# Reading an Interface One Substitution at a Time

The target is a metal-binding protein from *Tamilnaduibacter salinus*.

Target sequence: MIANGNRATLWMYRCCSNEELPMRQAGLVLSLLMLATSALAHEYQSGDITIGHPWSRATPPGVDKGVGYLTLTNEGQEPITVTGAASPRANSVGIHETRMEEGMMTMAPVSNGLTVAPGQTVEFKPKSYHLMLMGLDQPLEEGERVPVTLVFDGAPSRQVELHVEGAGGAHPE

Starting binder sequence: DTIRMPLIGFNEEEKTAAFLMFADELYEIIKRFLERRGYSGEKLERKTKRLYKRMEREFFKNIKNPVFEFPLKDDD

This is the structural model for those sequences.
């Protein structure tokens, strides 16, 4: 340990990883490392489900739809299913899946819930699962925290806060 | 020299999700364009954010179009 500067220690990873580029899909790992010295609430617990790194994307004025991302880890011995979600900021919140098939992107709602097997981590991330917030009462602004309640079969419901981020990641405003 | 997003058959919800999903990639495309024009440092970041925001406004203004196209220009 170099004595002090926890922030300086984090930035000494200059040669280990080139994670500033958005085309690399390791951004969640980098975000976790950047937060090692922070007391921010990046994980939530509900029964055997751990909910990690909830975040969203800023939206421009006039847009009433948003997305949310997070991870779900089932640390228990029984399956746990995400059956729904809600937010006071939106008329409804759904779970959607994005698939890339032969260069084509398709999206569909997850109609029968999303089951997380014992020991499994399911990632909500671009090109995978996402929360779809519909009917936002106001645009999502960078730096904002958006409450979302996840509803489970096999664990208590749990409210989390999506951290709203701007494009580019490295310079949220 | 032009960002193209063919979203034929997508409804507005899906187009919004697609744009937000690719936001970091779109930002990076704009940043690379401006880097090739010789910008660096804080000026690069400021110009990238400004051009990205203009593209964002155009995307949502024209969200009913099945294909989004945005010519990249250095407007200074």
């Amino acid at each position: 340990m170099i004595a002090n500067g926890n922030r300086a220690t984090l930035w000494m990873y200059r040669c280990c990883s080139n994670e500033e580029l958005p085309m690399r899909q390791a951004g969640l790992v980098l975000s976790l490392l950047m937060l090692a010295t922070s007391a921010l609430a990046h994980e939530y617990q509900s029964g055997d489900i751990t909910i990690g790194h909830p975040w969203s994307r800023a939206t421009p004025p006039g847009v009433d739809k948003g997305v949310g991302y997070l991870t779900l880890t089932n640390e228990g011995q029984e399956p746990i299913t995400v059956t729904g979600a809600a937010s006071p900021r939106a008329n409804s919140v759904g779970i959607h899946e994005t698939r890339m098939e032969e260069g084509m992107m398709t999206m569909a709602p997850v109609s029968n819930g999303l089951t997380v097997a014992p020991g499994q981590t399911v990632e909500f991330k671009p090109k995978s699962y996402h929360l779809m917030l519909m009917g936002l009462d106001q645009p999502l602004e960078e730096g904002e925290r958006v409450p979302v309640t996840l509803v489970f079969d096999g664990a208590p419901s749990r409210q989390v806060e999506l951290h709203v981020e701007g494009a580019g990641g490295a310079h949220p405003e | 020299d032009t960002i193209r997003m063919p979203l034929i058959g997508f409804n507005e919800e899906e187009k919004t999700a697609a744009f937000l999903m690719f936001a970091d990639e779109l930002y990076e495309i704009i940043k690379r364009f401006l880097e090739r024009r010789g910008y660096s440092g804080e000026k690069l970041e400021r110009k990238t954010k400004r051009l990205y925001k203009r593209m964002e406004r155009e995307f949502f203004k024209n969200i009913k179009n099945p294909v989004f196209e945005f010519p990249l220009k250095d407007d200074d």

Structures and outcomes alike are computed: "better" and "worse" reflect predicted interface quality, not measured affinity.

## Glutamate 42 to lysine and valine 67 to isoleucine

The starting binder is the first current lead. This variant changes Glu42, on the binder's second helix, to lysine, and Val67, on its second strand, to isoleucine. Neither original side chain has a lasting contact with the target.

Q: Rate glutamate 42 to lysine with valine 67 to isoleucine as positive, negative, or null for predicted affinity.

A: Null, most likely. The variant is predicted to perform about as well as the starting binder, which stays the current lead. Lys42 and Ile67 don't reach the target either. Even a reversal of charge at 42 probably matters little when the side chain has no partner across the interface.

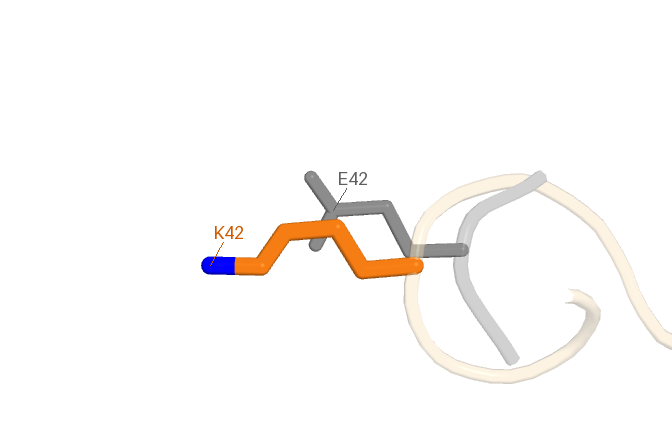
Close-up of glutamate 42 to lysine, with the old side chain in gray and the new one in orange; no target residue is close enough to be drawn in blue. Only one of the repeated predictions is pictured each time, with dashes for its possible hydrogen bonds; a bond that most other predictions lack is treated as absent in the text.

## Glutamate 14 to glutamine and phenylalanine 22 to tyrosine

Both positions lie on the binder's first helix. Glu14 rests against the target's Met107, while Phe22 sits against the target's Met105 and Lys127. The variant makes residue 14 neutral and adds a hydroxyl to the ring at 22.

Q: After glutamate 14 to glutamine and phenylalanine 22 to tyrosine, how well is this binder predicted to bind?

A: Probably about as well as before, so the current lead doesn't change. Gln14 stays against Met107 and adds a hydrogen bond to that residue's backbone. Tyr22 keeps both of the contacts phenylalanine had. The likely reason for the small effect is that both new side chains are close in size to the old ones, and the ring at 22 survives.

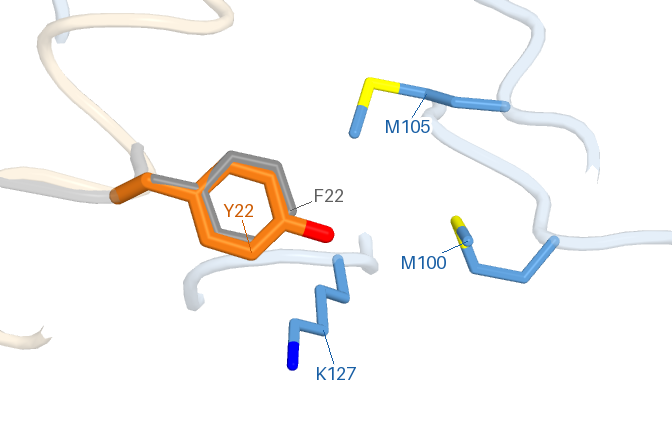
Close-up of phenylalanine 22 to tyrosine, with the target's Met100, Met105 and Lys127.

## Threonine 16 to serine

Thr16, on the binder's first helix, lies against the target's Lys65. Serine keeps the hydroxyl but drops a methyl group.

Q: Would you expect threonine 16 to serine to help this binder engage the target?

A: No, it is predicted to hinder engagement, and the current lead stays in place. Ser16 still touches Lys65, so the list of contacts doesn't explain the drop. Losing the methyl group may leave a thinner contact.

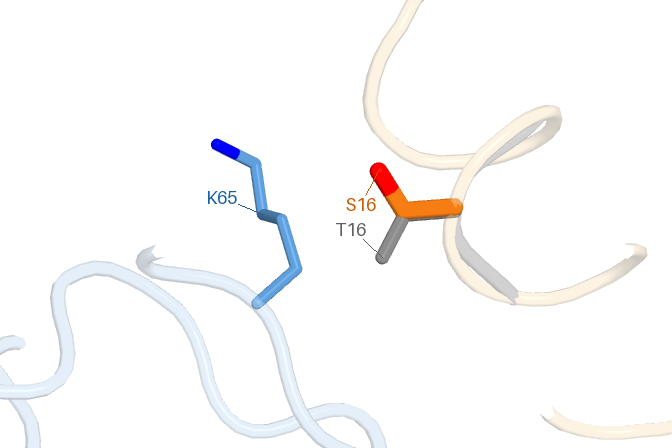
Close-up of threonine 16 to serine, with the old binder laid onto the new pose and the target's Lys65 shown.

## Leucine 20 to tyrosine

Leu20 is in the middle of the binder's first helix, where it touches the target's Arg57, Thr59, Gly66 and Val67. Tyrosine is larger, aromatic and able to hydrogen-bond.

Q: Sort leucine 20 to tyrosine into one of three bins: stronger predicted binder, weaker predicted binder, or no change.

A: Stronger binder, by prediction, and this variant becomes the current lead. Tyr20 keeps Arg57, Thr59 and Val67, loses Gly66, and gains a hydrogen bond to the backbone of the target's Ala58. The pose shifts as well: binder Lys49 now meets the target's Ala167, Thr16 reaches Met132, and Ala17 trades Met132 for His130. Asp24 gives up a hydrogen bond to the backbone of Gly168. Tyrosine probably helps by pairing a broad ring with a polar group.

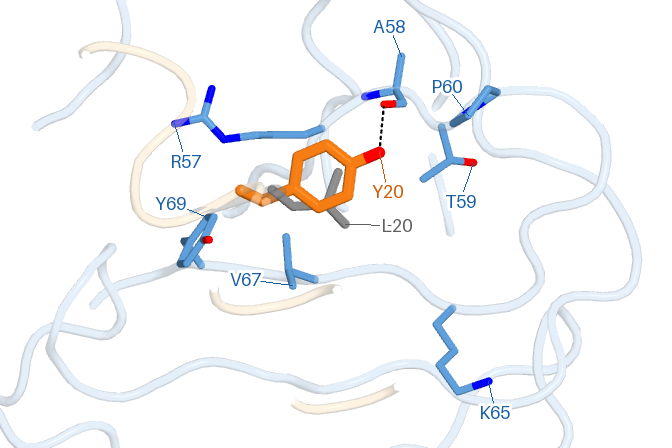
Close-up of leucine 20 to tyrosine, with the target's Arg57, Ala58, Thr59, Pro60, Lys65, Val67 and Tyr69.

## Phenylalanine 22 to glutamine

Phe22 still lies against the target's Met105 and Lys127. This time the ring is replaced by a flexible, polar amide.

Q: What does phenylalanine 22 to glutamine do to the predicted strength of the complex?

A: It weakens it, by a wide margin, and the Tyr20 design remains the current lead. The model no longer places the binder reliably, so there are no new contacts to read. Glutamine probably can't replace the greasy surface that an aromatic ring offers to Met105.

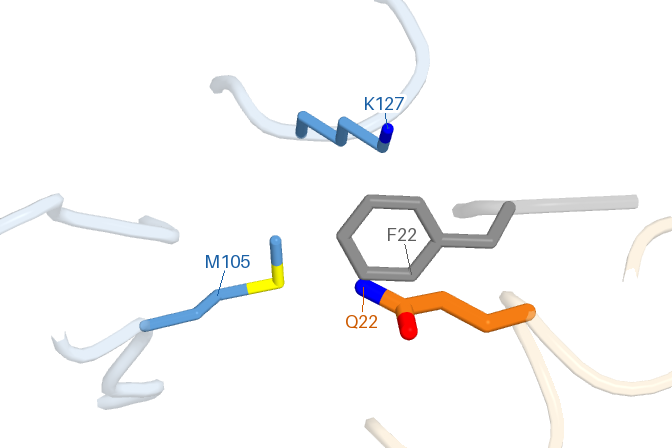
Close-up of phenylalanine 22 to glutamine, with the target's Met105 and Lys127.

## Phenylalanine 60 to isoleucine

Phe60, on the binder's second helix, touches the target's Pro60 and Val63. Isoleucine is also hydrophobic, but it is smaller and has no ring.

Q: True or false: compared with the current lead, phenylalanine 60 to isoleucine changes predicted binding very little.

A: False; predicted binding deteriorates, and severely. The current lead is kept. Ile60 holds on to Val63 but loses Pro60, and in the shifted pose Thr16 loses Met132 and Lys49 loses Ala167. Hydrophobicity alone seems not to be enough here; the size and flatness of the ring probably matter too.

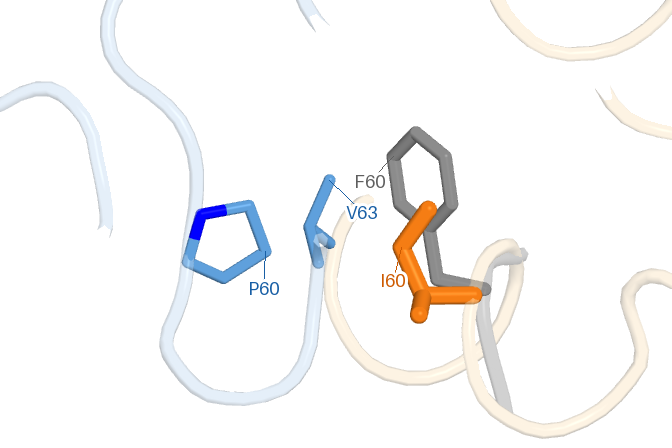
Close-up of phenylalanine 60 to isoleucine, with the target's Pro60 and Val63.

## Glutamate 13 to lysine and alanine 18 to isoleucine

Glu13, on the binder's first helix, lies against the target's Lys65, Met132 and Met134. Ala18, on the same helix, only grazes Met105 and Met107. The variant reverses the charge at 13 and adds bulk at 18.

Q: Rate glutamate 13 to lysine with alanine 18 to isoleucine as positive, negative, or null for predicted affinity.

A: Negative, most likely, and strongly so; the current lead stands. The model finds no dependable placement for either new side chain. One plausible cause is that Lys13 would bring a positive charge towards the target's own Lys65. Still, the two substitutions come together, so the damage can't be assigned to either one.

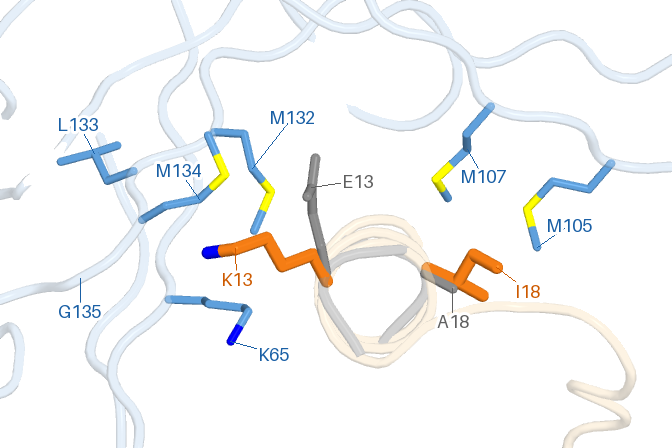
Close-up of glutamate 13 to lysine and alanine 18 to isoleucine, with the variant laid onto the earlier design's pose and the target's Lys65, Met105, Met107, Met132, Leu133, Met134 and Gly135 shown.

## Tyrosine 20 to glutamine and methionine 21 to leucine

Tyr20 touches the target's Arg57, Thr59 and Val67 and hydrogen-bonds to the backbone of Ala58. Its neighbour Met21 touches Thr98, Met105, Pro126 and Lys127. The variant removes the ring at 20 and swaps one hydrophobic side chain for another at 21.

Q: After tyrosine 20 to glutamine and methionine 21 to leucine, how well is this binder predicted to bind?

A: Probably much less well than before, so the current lead is unchanged. Gln20 keeps only Arg57 and Val67. Leu21 keeps Pro126 and picks up Tyr69 and His130, but loses Thr98, Met105 and Lys127. The pose moves, and Thr16, Ala17 and Lys49 each lose a contact, while Asp24 regains its hydrogen bond to the backbone of Gly168. Losing the aromatic ring at 20 may be part of the cause, though the pair doesn't separate the two effects.

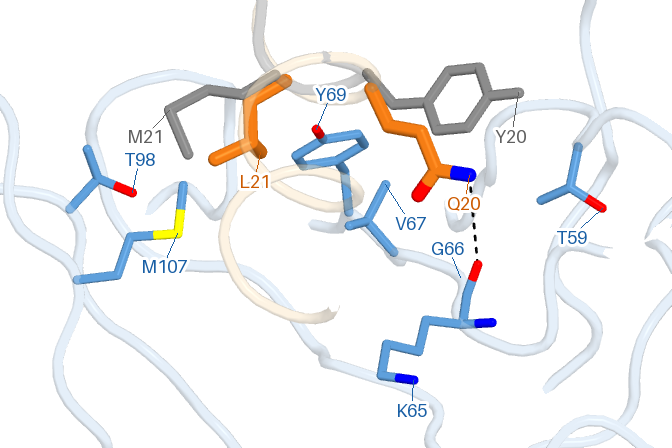
Close-up of tyrosine 20 to glutamine and methionine 21 to leucine, with the old binder laid onto the new pose and the target's Thr59, Lys65, Gly66, Val67, Tyr69, Thr98 and Met107 shown.

## Aspartate 24 to tyrosine and tyrosine 27 to asparagine

On the binder's first helix, Asp24 forms a salt bridge with the target's Arg57 and a hydrogen bond to His171. Tyr27 lies against Ala167 and Gly168. The variant removes the charge at 24 and the ring at 27.

Q: Would you expect aspartate 24 to tyrosine with tyrosine 27 to asparagine to help this binder engage the target?

A: No, it is predicted to hinder engagement badly, and the current lead holds. Neither new side chain settles into a reliable position. Tyrosine can't form the salt bridge that Asp24 makes with Arg57, which is a likely part of the loss; how much the change at 27 adds is unknown.

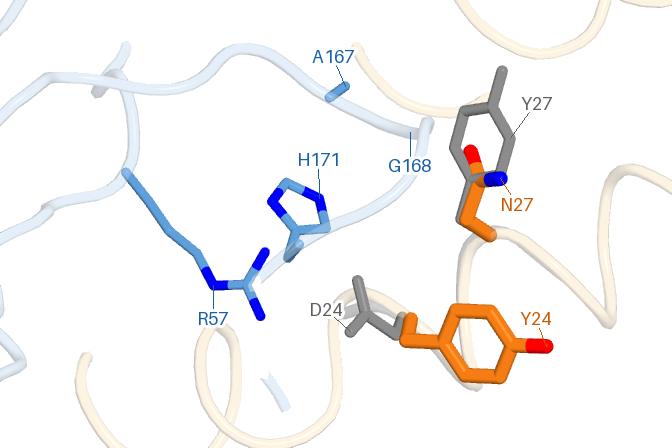
Close-up of aspartate 24 to tyrosine and tyrosine 27 to asparagine, with the variant laid onto the earlier design's pose and the target's Arg57, Ala167, Gly168 and His171 shown.

## Alanine 23 to valine

Ala23, on the binder's first helix, sits against the target's Arg57. Valine is a modest increase in size.

Q: Sort alanine 23 to valine into one of three bins: stronger predicted binder, weaker predicted binder, or no change.

A: Weaker binder, by prediction, and the current lead stays. Val23 keeps Arg57 and even gains Ala167. Elsewhere, though, Tyr20 loses its hydrogen bond to the backbone of Ala58, and Lys49 loses Ala167. The extra bulk probably disturbs neighbours that were already well placed.

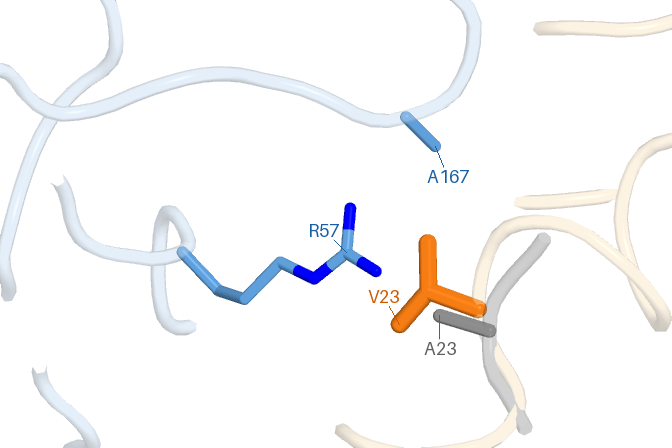
Close-up of alanine 23 to valine, with the target's Arg57 and Ala167.

## Methionine 21 to tyrosine and lysine 49 to tyrosine

Met21 touches the target's Thr98, Met105, Pro126 and Lys127. Lys49, on the binder's second helix, forms a salt bridge with the target's Glu142 and rests against Ala167. Both become tyrosine.

Q: What does methionine 21 to tyrosine with lysine 49 to tyrosine do to the predicted strength of the complex?

A: It weakens it greatly, leaving the current lead in place. Tyr21 keeps every contact of Met21 and adds Met100. Tyr49 keeps Ala167 but loses the salt bridge, as an uncharged side chain must. Around them, Thr16 loses Met132, Tyr20 loses Thr59, and Phe22 loses Lys127. The lost charge pair may contribute, but the two substitutions aren't tested apart.

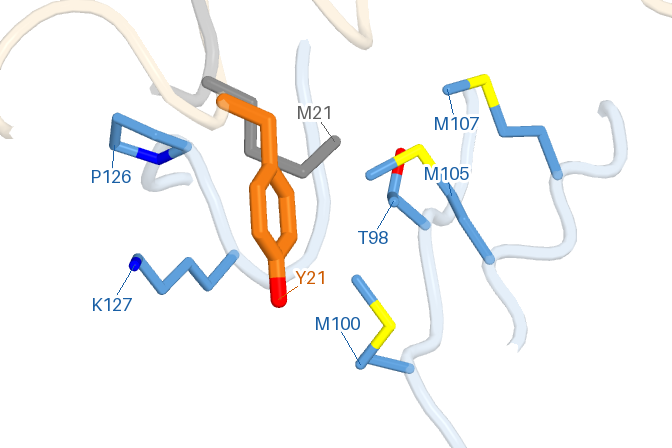
Close-up of methionine 21 to tyrosine, with the target's Thr98, Met100, Met105, Met107, Pro126 and Lys127.

## Threonine 16 to serine and methionine 21 to aspartate

In the current lead, Thr16 touches the target's Lys65 and Met132, and Met21 touches Thr98, Met105, Pro126 and Lys127. The variant trims residue 16 and replaces a hydrophobic side chain at 21 with a negatively charged one.

Q: True or false: compared with the current lead, threonine 16 to serine with methionine 21 to aspartate changes predicted binding very little.

A: False; predicted binding improves, and this variant becomes the current lead. Ser16 keeps only Lys65. Asp21 gives up Met105 and Pro126 but hydrogen-bonds to Thr98 and to the backbone of Lys127. The pose shifts: Tyr20 moves its hydrogen bond from the backbone of Ala58 to that of Lys65, and trades Thr59 for Gly66, while Ala17 loses His130. Serine 16 alone was predicted to be worse in the starting binder, so Asp21 is the likelier source of the gain, perhaps because its negative charge suits the area around Lys127. That earlier test had leucine at 20, so this remains an inference.

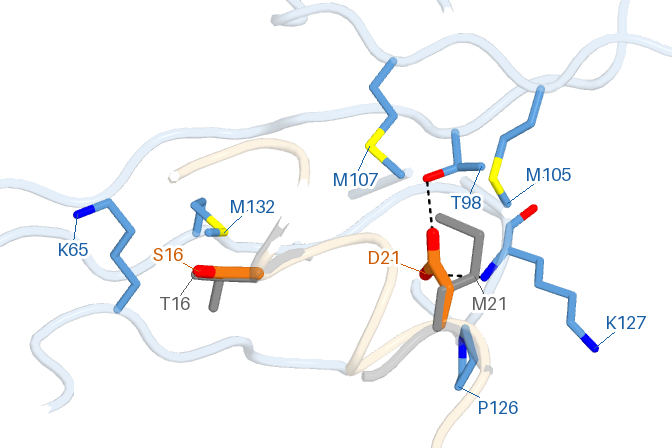
Close-up of methionine 21 to aspartate and threonine 16 to serine, with the old binder laid onto the new pose and the target's Lys65, Thr98, Met105, Met107, Pro126, Lys127 and Met132 shown.

## Aspartate 1 to glutamine and lysine 73 to glutamate

Asp1 and Lys73 lie in loops near the two ends of the binder, and neither makes a stable contact with the target. The variant neutralizes the first and reverses the charge of the second.

Q: Rate aspartate 1 to glutamine with lysine 73 to glutamate as positive, negative, or null for predicted affinity.

A: Null, most likely, so the current lead is retained. Gln1 and Glu73 remain without stable target contacts, which probably explains why the changes in charge have so little effect.

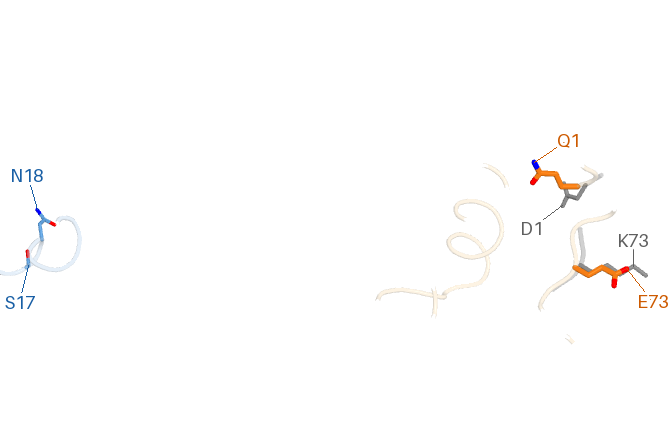
Close-up of aspartate 1 to glutamine and lysine 73 to glutamate, with the target's Ser17 and Asn18.

## Glutamate 25 to aspartate and arginine 57 to lysine

Glu25, on the binder's first helix, forms a salt bridge with the target's Lys127. The binder's own Arg57, on its second helix, has no stable target contact and shouldn't be confused with the target's Arg57. Both substitutions preserve charge.

Q: After glutamate 25 to aspartate and arginine 57 to lysine, how well is this binder predicted to bind?

A: Probably about as well as before, and the current lead stays. The pose shifts, but Asp25 still forms the salt bridge with Lys127, and Lys57 still lacks a stable contact. Keeping the negative charge at 25 is probably what counts, more than the length of the side chain.

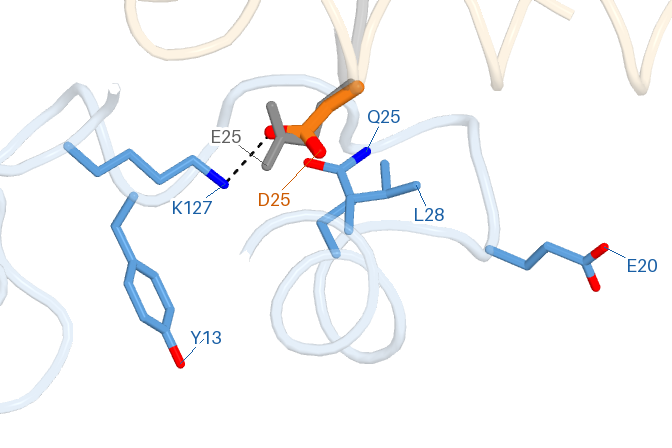
Close-up of glutamate 25 to aspartate, with the target's Tyr13, Glu20, Gln25, Leu28 and Lys127.

## Tyrosine 52 to phenylalanine and arginine 57 to lysine

Tyr52, on the binder's second helix, rests against the target's Ala167. Phenylalanine keeps the ring and loses the hydroxyl. The binder's Arg57, again without a stable target contact, becomes lysine.

Q: Would you expect tyrosine 52 to phenylalanine with arginine 57 to lysine to help this binder engage the target?

A: No, it is predicted to hinder engagement, and the current lead stays. Phe52 keeps Ala167 and adds Gly168. The pose shifts, Asp24 gains a hydrogen bond to the backbone of Gly169, and Tyr27 swaps Ala167 for Gly169. These contacts don't explain the decline. Lysine 57 made little difference alongside aspartate 25, so the missing hydroxyl at 52 is the likelier cause, though not a proven one.

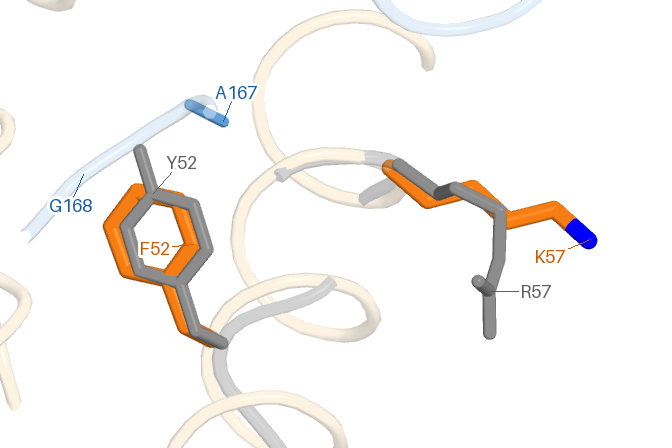
Close-up of tyrosine 52 to phenylalanine and arginine 57 to lysine, with the target's Ala167 and Gly168.

## The best design

The best design is the variant with Ser16, Tyr20 and Asp21, and it is predicted to be far better than the starting binder.

Final binder sequence: DTIRMPLIGFNEEEKSAAFYDFADELYEIIKRFLERRGYSGEKLERKTKRLYKRMEREFFKNIKNPVFEFPLKDDD

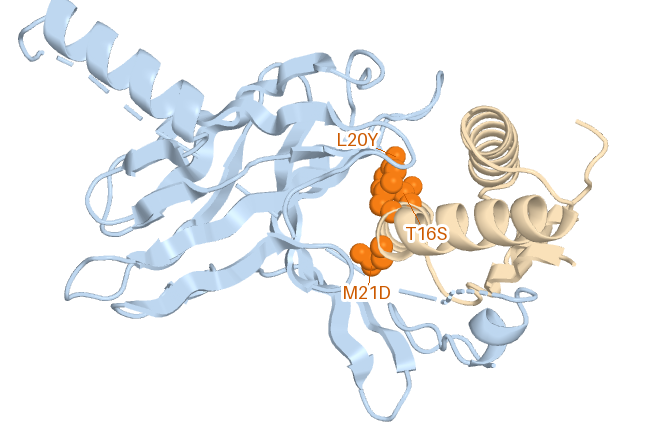
The whole final complex, with the target in pale blue, the binder in pale orange, and the side chains that differ from the start as orange spheres.

## What this target wants from a binder

The predictions favor a first helix that mixes aromatic rings with negative charges. Position 20 carries much of the interface: tyrosine is favored over leucine there, and glutamine does badly, though only in company with a change at 21. Position 22 needs a ring beside the target's Met105 and Lys127. Phenylalanine works, tyrosine appears tolerated, and glutamine is strongly disfavored.

The target's Arg57, Lys65 and Lys127 make acidic side chains attractive. Asp24 pairs with Arg57, and either glutamate or aspartate at 25 can pair with Lys127. Aspartate at 21 belongs to the best design, while leucine and tyrosine there appear only in poorer pairs. Glutamate at 13 also looks worth keeping, since the one variant with lysine there fares very badly, although alanine 18 changes with it.

On the second helix, the predictions favor phenylalanine at 60, against the target's Pro60 and Val63, and probably tyrosine at 52, near Ala167. Position 23 should stay small, as even valine costs something. Position 16 is less settled: serine looks worse than threonine alone, yet sits in the best design.

What to avoid, then, is losing the rings at 22 and 60, placing positive charge near the target's basic residues, and adding bulk at 23. Positions without stable target contact, such as 1, 42, 67 and 73, seem to offer little to gain or lose.